# Substitutions in an antibody Fv against a winged helix-turn-helix protein

The starting design was an antibody Fv that sat with its heavy- and light-chain loops across a largely helical face of its target, a winged helix-turn-helix domain-containing protein from Actinomycetes. Every structure and effect on binding described here came from computation, not experiment.

Target sequence: MALTATEARLLALLAESPEHVFSRDEILGAVFSSDDALSSVDTYVHYIRRKASPEIIETVRGRGYRAGSSA

Starting design: VH: EVQLVQSGAEVKKPGESLKISCKGSGYTFTDHFIGWVRQMPGKGLEWMGDIIPDTSFTTYSEKFKVQVTISADKSISTAYLQWSSLKASDTAMYYCARAQIFLFRGELVLMAYWGQGTLVTVSS VL: DIVMTQTPLSLSVTPGQPASISCRSSQSLESGRFVRYLHWYLQKPGQSPQLLIYKTSDRASGVPDRFSGSGSGTDFTLKISRVEAEDVGVYYCSQMSVFSATFGQGTKVEIK

Computed backbone of the complex, before any changes:
Amino acid sequence: MALTATEARLLALLAESPEHVFSRDEILGAVFSSDDALSSVDTYVHYIRRKASPEIIETVRGRGYRAGSSA
Amino acid sequence: EVQLVQSGAEVKKPGESLKISCKGSGYTFTDHFIGWVRQMPGKGLEWMGDIIPDTSFTTYSEKFKVQVTISADKSISTAYLQWSSLKASDTAMYYCARAQIFLFRGELVLMAYWGQGTLVTVSS
Amino acid sequence: DIVMTQTPLSLSVTPGQPASISCRSSQSLESGRFVRYLHWYLQKPGQSPQLLIYKTSDRASGVPDRFSGSGSGTDFTLKISRVEAEDVGVYYCSQMSVFSATFGQGTKVEIK
Repeated sequence: MALTATEARLLALLAESPEHVFSRDEILGAVFSSDDALSSVDTYVHYIRRKASPEIIETVRGRGYRAGSSA
Repeated sequence: EVQLVQSGAEVKKPGESLKISCKGSGYTFTDHFIGWVRQMPGKGLEWMGDIIPDTSFTTYSEKFKVQVTISADKSISTAYLQWSSLKASDTAMYYCARAQIFLFRGELVLMAYWGQGTLVTVSS
Repeated sequence: DIVMTQTPLSLSVTPGQPASISCRSSQSLESGRFVRYLHWYLQKPGQSPQLLIYKTSDRASGVPDRFSGSGSGTDFTLKISRVEAEDVGVYYCSQMSVFSATFGQGTKVEIK
């Protein structure tokens, strides 16, 4: 299943530092333009999970996201 | 059918600005990177950078980072390469290419579709 | 940056004879946090580059089986089992990841 460029960049960011919990702000600045809303991050995480698996990205409540299993 | 159609050849003088274009069709433009590749006369291919049209996020080769601007207008499925002040050393053929990514066991990044090229000649 | 080095830079081949092109990367394409894939492109005279081999050894659509790729780590090879007139052009190896791409210098293949 093919990821879009944005989805692939987001997943690659998390996989580069799998122990690091990326805040939404960090992801926004590394993958999206400064004009995008923080909710775009959550939307694209949802897209990636739907295309690959729910476990590919881990939500760390109150903190953000990091690489999960299969990432 | 995936197609990348670039703007026409340019003859410019040093110091002039220039913006060349690459229009994608036959696919969802915002789903894929558009990369730019320079080929100086008689020389090889050099990756300049790419853009995610969906977010306008850009990545540049260190060599080109301050020399050009890569941008896109997703409403018309078009990517751009732009100079604010051309130099004679910018004389080259410039290609756009679509980079495609597949997820299965890892990321496969592939430039399978190329534009026809835009020849830029900068001379006095 | 990963430097891709091709040898030879020029190759003159009698039709029907084999040709081999080497590509060496400055660091292993398998040792980073991201897998970097090795591809080969052919640029025929007056044309845009076209994909020839991807993922080291997979032929692109329409590429004859006389073309084969192999290698791993830092050392990669493109072989043409029997060179034909239509194979004339410049061959480039390329490494690509989500974050960057680089090309070798190119190998010009001519018919003698």

Binder residues carry the prefix H: (heavy) or L: (light), and target residues have none. Numbering runs sequentially along each chain rather than by an antibody scheme.

The heavy chain gathered around the beginning of the target's first helix. In CDR-H1, H:Asp31 made a backbone hydrogen bond with Ala5, which H:Phe33 also touched. In CDR-H2, H:Ile52 lay against that helix, H:Asp54 hydrogen-bonded to Thr6 and Tyr44, and H:Thr55 and H:Phe57 reached the region around Val31. From CDR-H3, H:Ile101 met Ala5 and Ala8, while H:Leu103 met Leu3 and Leu11. The light chain covered the helix farther along, from Arg9 to Glu16.

Each variant was compared with the working design, the best one up to that point.

## H:Ile52Val

For H:Ile52Val, the model expected binding to fall. Isoleucine had rested against Ala5, Thr6 and Arg9, whereas the valine variant could not be placed reliably. Valine keeps the branched shape but is a carbon shorter, so it may have reached the helix less well.

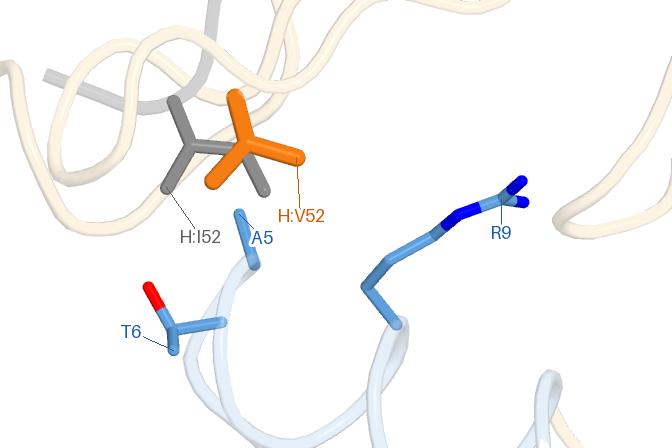
H:Ile52Val is shown with the old side chain in gray, the new one in orange, and target residues Ala5, Thr6 and Arg9 in blue. In every panel, a dashed line is a polar contact in that particular model; the text goes by what most predictions agree on, which may be fewer bonds.

## H:Asp31Phe/H:Ile52Met

Judged against the working design, H:Asp31Phe/H:Ile52Met conferred diminished predicted binding. The original residues had met Thr4 and the start of the helix, but no dependable arrangement emerged for their replacements. One substitution traded a charge for a ring and the other a branched chain for a flexible one; this variant could not separate their effects.

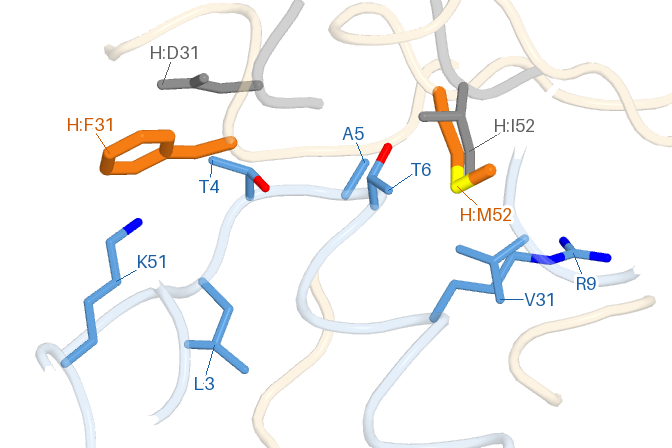
H:Asp31Phe/H:Ile52Met is shown near target residues including Thr4, Ala5, Thr6 and Arg9.

## H:Phe33Tyr

Upon H:Phe33Tyr, the complex was predicted to form about as readily. Either ring leaned on Ala5, and the added hydroxyl found no target partner. Phenylalanine was retained.

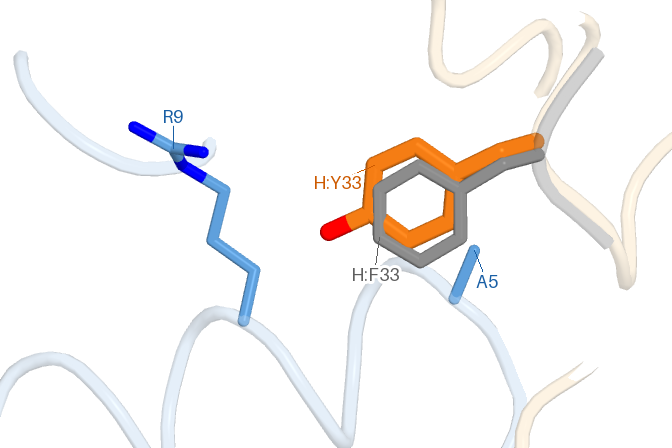
H:Phe33Tyr is shown beside target Ala5 and Arg9.

## H:Asp54Thr

H:Asp54Thr made for a worse binder in the model. Aspartate had hydrogen-bonded to Thr6 and Tyr44, and with threonine the binding geometry became uncertain. A neutral hydroxyl probably could not bridge those partners as the carboxylate had.

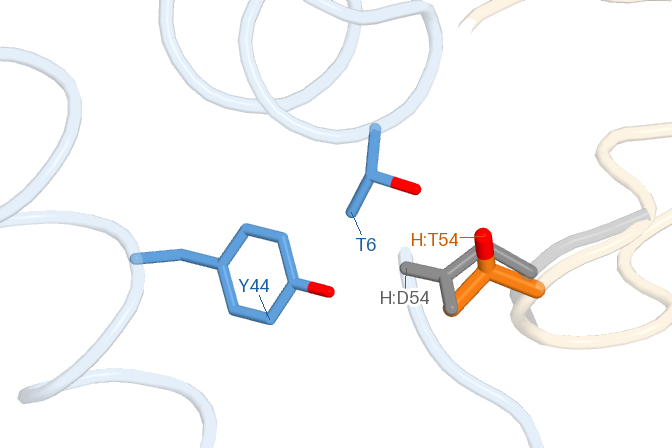
H:Asp54Thr is laid onto the earlier design's pose beside target Thr6 and Tyr44.

## H:Leu103Ile

Carrying H:Leu103Ile, the binder was expected to bind like the working design. Leucine had touched Leu3 and Leu11; isoleucine touched Met1 and Leu3, while L:Arg33 picked up Ala15. One hydrophobic contact seemed to stand in for another, and the substitution was not kept.

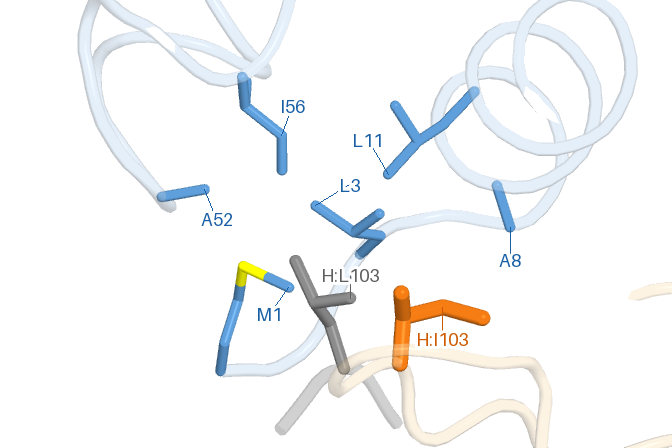
H:Leu103Ile is shown among target residues including Met1, Leu3 and Leu11.

## H:Ile52Phe

As a result of H:Ile52Phe, predicted affinity decreased. The fit against Ala5, Thr6 and Arg9 gave way to an uncertain placement. Since both smaller valine and larger phenylalanine fared worse, this site appeared to need isoleucine's particular shape as well as its hydrophobicity.

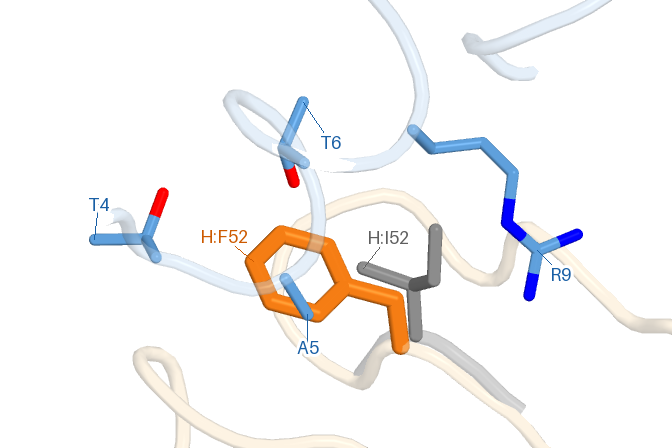
H:Ile52Phe is overlaid on the earlier design's pose with target Thr4, Ala5, Thr6 and Arg9.

## H:Thr55Pro/H:Leu103Ile

The model expected binding to fall with H:Thr55Pro/H:Leu103Ile. Threonine had touched Thr6 and Phe32 and hydrogen-bonded to the Val31 backbone; neither new residue could be assigned trustworthy contacts. Because H:Leu103Ile alone had been neutral, proline was the likelier cause. It cannot donate a hydrogen bond, and it restricts the shape of a loop.

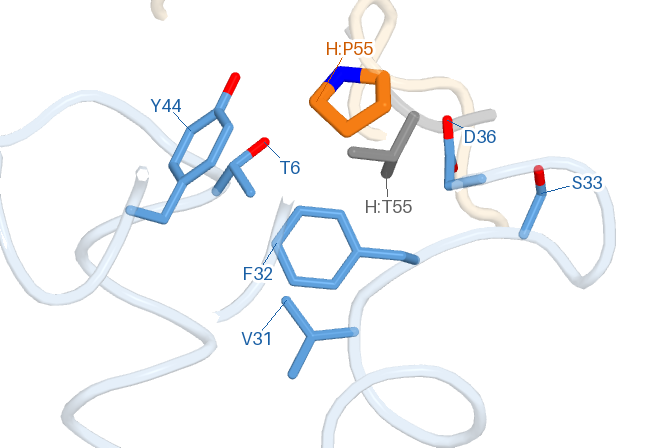
H:Thr55Pro is shown near target residues including Thr6, Val31 and Phe32.

## H:Thr55Ile

Relative to the working design, H:Thr55Ile gave weaker computed binding. The variant settled into no convincing position. Isoleucine branches like threonine but lacks its hydroxyl, which suggested that the hydrogen bond to the Val31 backbone mattered more than added hydrophobic surface.

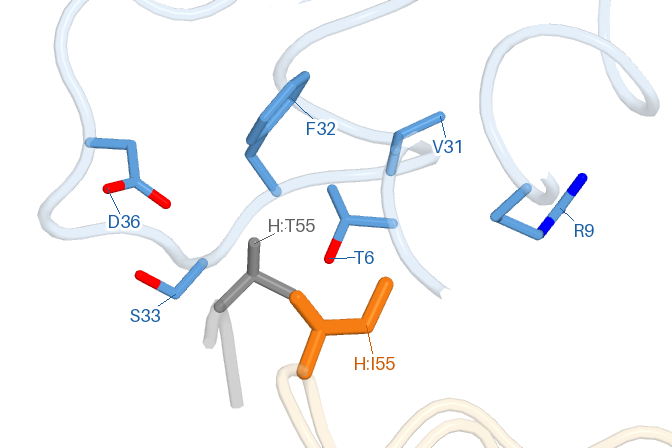
H:Thr55Ile is shown near target residues including Thr6, Arg9, Val31 and Phe32.

## H:Phe33Trp

With H:Phe33Trp, the modelled complex formed less readily. Phenylalanine had rested on Ala5, but where tryptophan would sit remained unclear. A site that accepted phenylalanine and tyrosine may have lacked room for the fused rings. The starting sequence remained the working design.

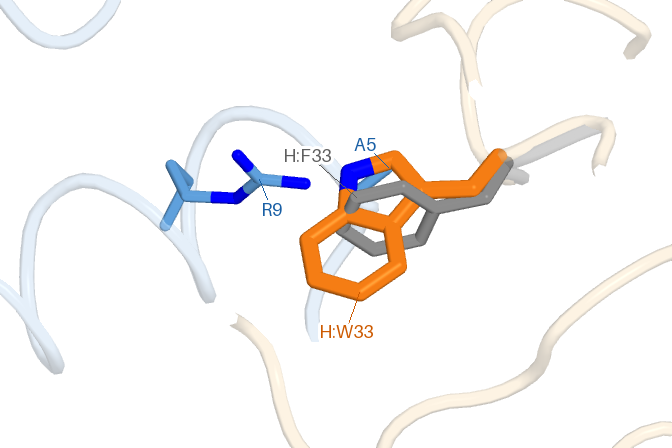
H:Phe33Trp is placed on the earlier design's pose beside target Ala5 and Arg9.

## L:Phe34Val

L:Phe34Val made for a far better predicted binder and became the working design. In CDR-L1, phenylalanine had spread over Ala12, Ala15 and Glu16, whereas valine touched only Glu16.

The new contacts appeared in CDR-H3. H:Ile101 gained a backbone-to-backbone hydrogen bond and close contact with Leu3, and H:Phe102 reached Met1. Meanwhile, H:Asp54 and H:Thr55 lost their hold on Thr6. Removing a rigid, bulky ring plausibly let the Fv settle differently and engage the target's N-terminal segment. A residue's own contacts can therefore be a poor guide to its value.

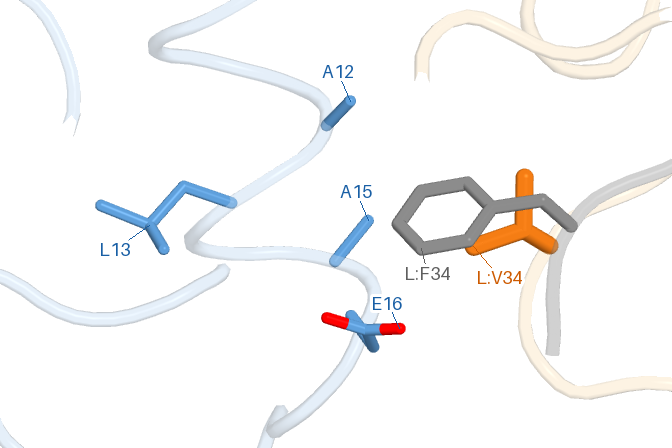
L:Phe34Val is shown beside target Ala12, Leu13, Ala15 and Glu16.

## H:Phe57Gln/H:Glu107Leu

Carrying H:Phe57Gln/H:Glu107Leu, the binder was predicted to bind better than the working design, and both substitutions were kept. Glutamine preserved the ring's contacts with Arg9, Ala30 and Val31 and added hydrogen bonds to the backbone of Gly29 and Phe32. Its amide can both donate and accept, which suits the exposed backbone where a helix ends.

In CDR-H3, glutamate had lain against nonpolar Leu3, Ala8 and Ala12. Leucine touched Ala12 and may have spared the cost of burying a charge. Elsewhere, H:Thr59 gained a hydrogen bond to Arg9, H:Asp54 lost its bond to Tyr44, and L:Val98 drew away from Ala8 and Arg9. Neither substitution was tested alone, so the credit belonged to the pair.

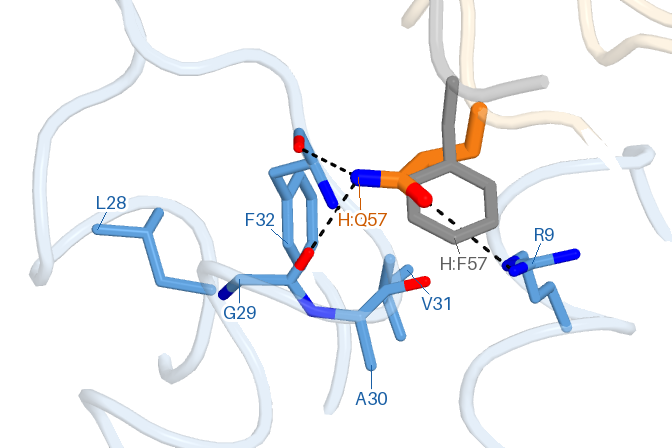
H:Phe57Gln is shown with target Arg9 and the stretch from Leu28 to Phe32.

## H:Ile101Val

As a result of H:Ile101Val, computed affinity increased, and valine joined the working design. Both residues made the backbone hydrogen bond with Leu3 and touched Ala8, so the contacts did not explain the gain.

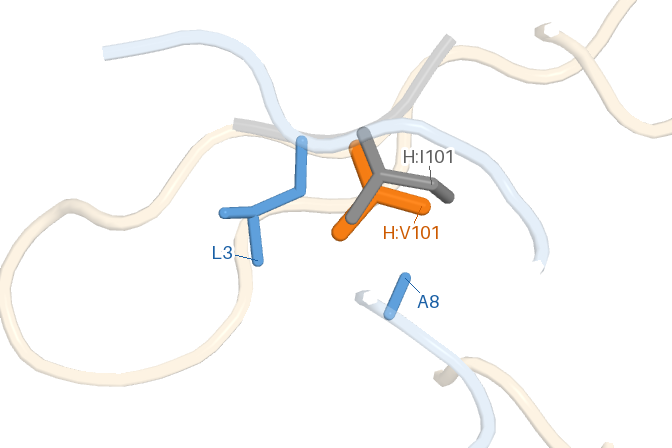
H:Ile101Val is shown beside target Leu3 and Ala8.

## H:Gln57His

For H:Gln57His, binding was expected to fall. Histidine stayed against Ala30 and Val31 and hydrogen-bonded to the Ala30 backbone, but gave up glutamine's bonds to Gly29 and Phe32 and its contact with Arg9. Among other shifts, the H:Thr58 backbone lost its bond to Arg9. The stiffer ring apparently could not put its polar atoms where the amide had, and glutamine stayed.

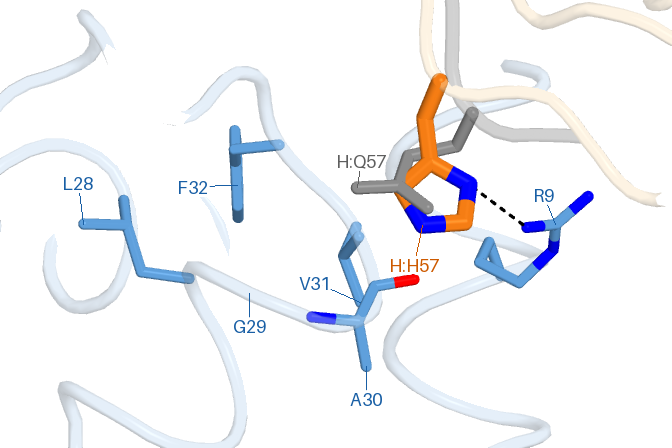
H:Gln57His is shown with target Arg9 and residues Leu28 through Phe32.

## L:Arg33Phe

Judged against the working design, L:Arg33Phe conferred no clear change in predicted binding. Arginine by then lay against Pro18 and formed a salt bridge with Glu19; phenylalanine kept only the Pro18 contact. The bridge seemed to contribute little, as is common where water competes for charged groups. Arginine was retained.

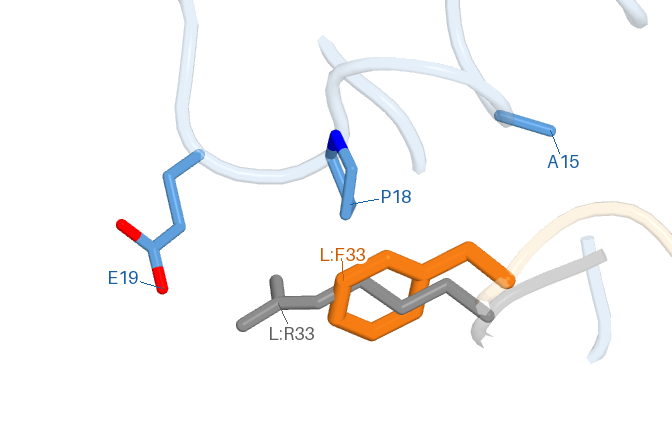
L:Arg33Phe is shown beside target Ala15, Pro18 and Glu19.

## L:Arg33Lys/L:Val34Lys

Upon L:Arg33Lys/L:Val34Lys, the modelled complex formed about as readily. L:Lys33 let go of Pro18 and Glu19 and found no lasting partner. L:Val34 had by this stage touched Ala15 and Glu16, and its lysine replacement formed a salt bridge with Glu16. Gains and losses may have cancelled, or neither bridge mattered much. The pair was not carried forward.

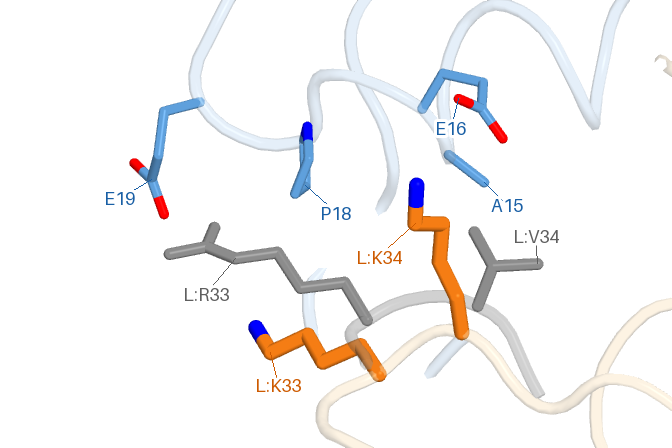
L:Arg33Lys/L:Val34Lys is shown with target Ala15, Glu16, Pro18 and Glu19.

## H:Asp31Trp

H:Asp31Trp made for an essentially unchanged binder in the model. Tryptophan kept both the Thr4 contact and the hydrogen bond with Ala5. That bond joined backbone to backbone, which probably explained why so different a side chain was tolerated. Aspartate remained.

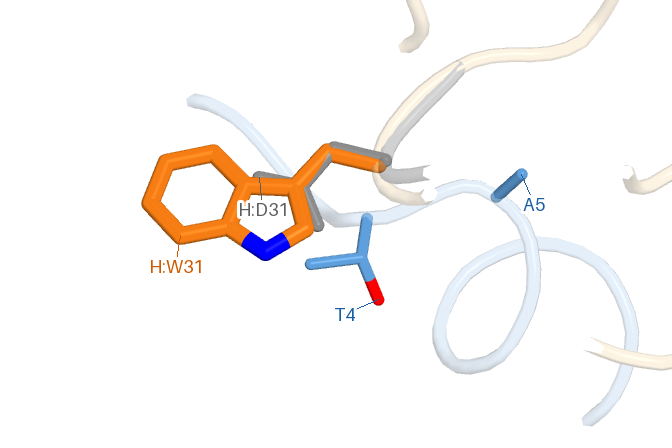
H:Asp31Trp is shown beside target Thr4 and Ala5.

## H:Phe102Tyr

Carrying H:Phe102Tyr, the binder was predicted to bind like the working design. Both rings lay over Met1 and Ala2, and the hydroxyl added no contact, so phenylalanine stayed.

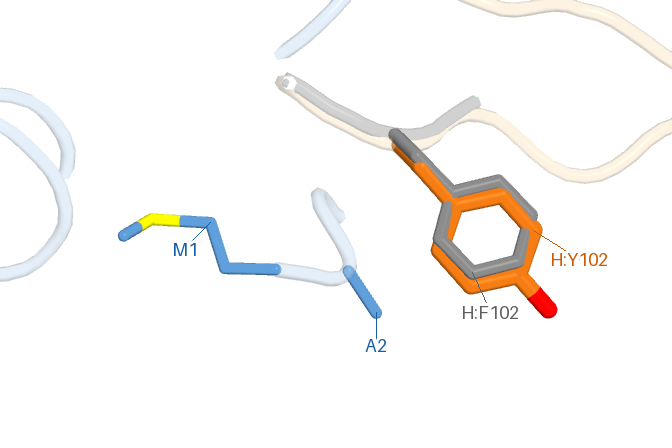
H:Phe102Tyr is shown beside target Met1 and Ala2.

## H:Thr55Phe

As a result of H:Thr55Phe, modelled affinity decreased, and threonine was retained. The ring kept Phe32 and reached Thr6, Asp36 and Tyr44, while H:Asp54 regained its Tyr44 bond. However, the hydrogen bond to the Val31 backbone disappeared, as did the one between H:Thr58 and Arg9. Proline, isoleucine and phenylalanine all lack a hydroxyl, which pointed to that small polar group as the useful feature.

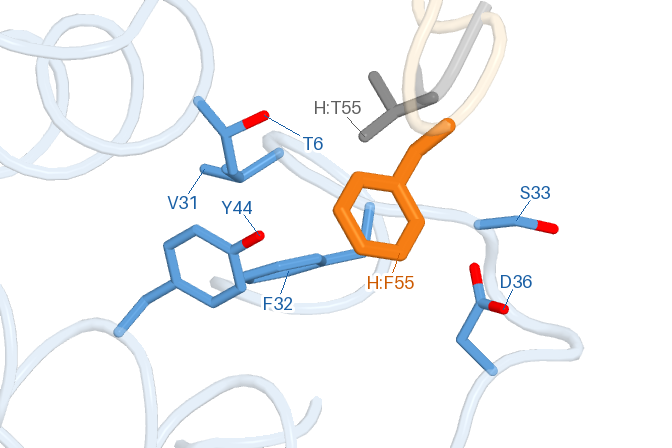
H:Thr55Phe is shown among target residues including Thr6, Val31, Phe32, Asp36 and Tyr44.

## The design with H:Phe57Gln/H:Ile101Val/H:Glu107Leu/L:Phe34Val

The best design overall combined H:Phe57Gln, H:Ile101Val, H:Glu107Leu and L:Phe34Val. It was predicted to bind far better than the start, and its interface was modelled with confidence.

Final design: VH: EVQLVQSGAEVKKPGESLKISCKGSGYTFTDHFIGWVRQMPGKGLEWMGDIIPDTSQTTYSEKFKVQVTISADKSISTAYLQWSSLKASDTAMYYCARAQVFLFRGLLVLMAYWGQGTLVTVSS VL: DIVMTQTPLSLSVTPGQPASISCRSSQSLESGRVVRYLHWYLQKPGQSPQLLIYKTSDRASGVPDRFSGSGSGTDFTLKISRVEAEDVGVYYCSQMSVFSATFGQGTKVEIK

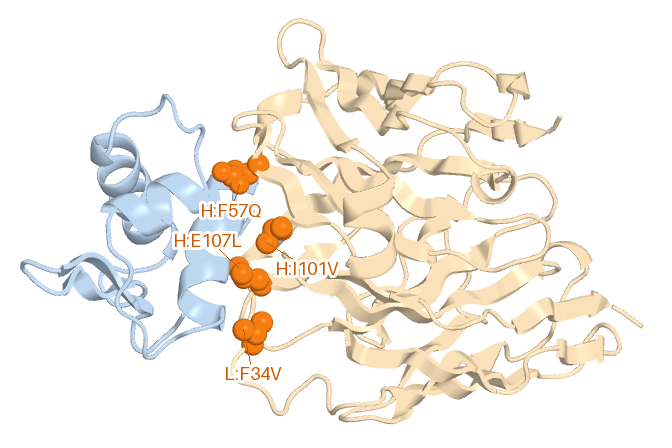
The whole final complex is shown with the target in pale blue, the binder in pale orange, and side chains that differ from the start as orange spheres.

## What this target wants from a binder

In CDR-H2, the predictions favored close fit and well-placed polar groups: isoleucine at H:52 against Ala5 and Arg9, threonine at H:55 for the Val31 backbone, and glutamine at H:57 for the backbone of Gly29 and Phe32. H:Thr58 and H:Thr59 added hydrogen bonds to Arg9.

In CDR-H3, they favored backbone pairing with Met1 and Leu3, supported by hydrophobic side chains. That meant valine at H:101, phenylalanine or tyrosine at H:102, and leucine at H:103, where isoleucine had served equally in the starting design. Leucine at H:107 lay against Leu11 and Ala12, though it was assessed only together with H:Gln57. On the light chain, valine was strongly preferred to phenylalanine at L:34, while L:Val98 and L:Phe99 covered the helix around Ala12. Positions H:31 and L:33 tolerated very different side chains.

The predictions argued against shrinking or enlarging H:Ile52, removing the hydroxyl at H:55, and placing histidine at H:57 or phenylalanine at L:34. In the starting design, they also disfavored tryptophan at H:33 and threonine at H:54, although H:Asp54 later lost its hydrogen bonds as the design improved. Overall, they favored well-fitted nonpolar side chains along the alanine-rich helix, with hydrogen bonds to the exposed target backbone nearby.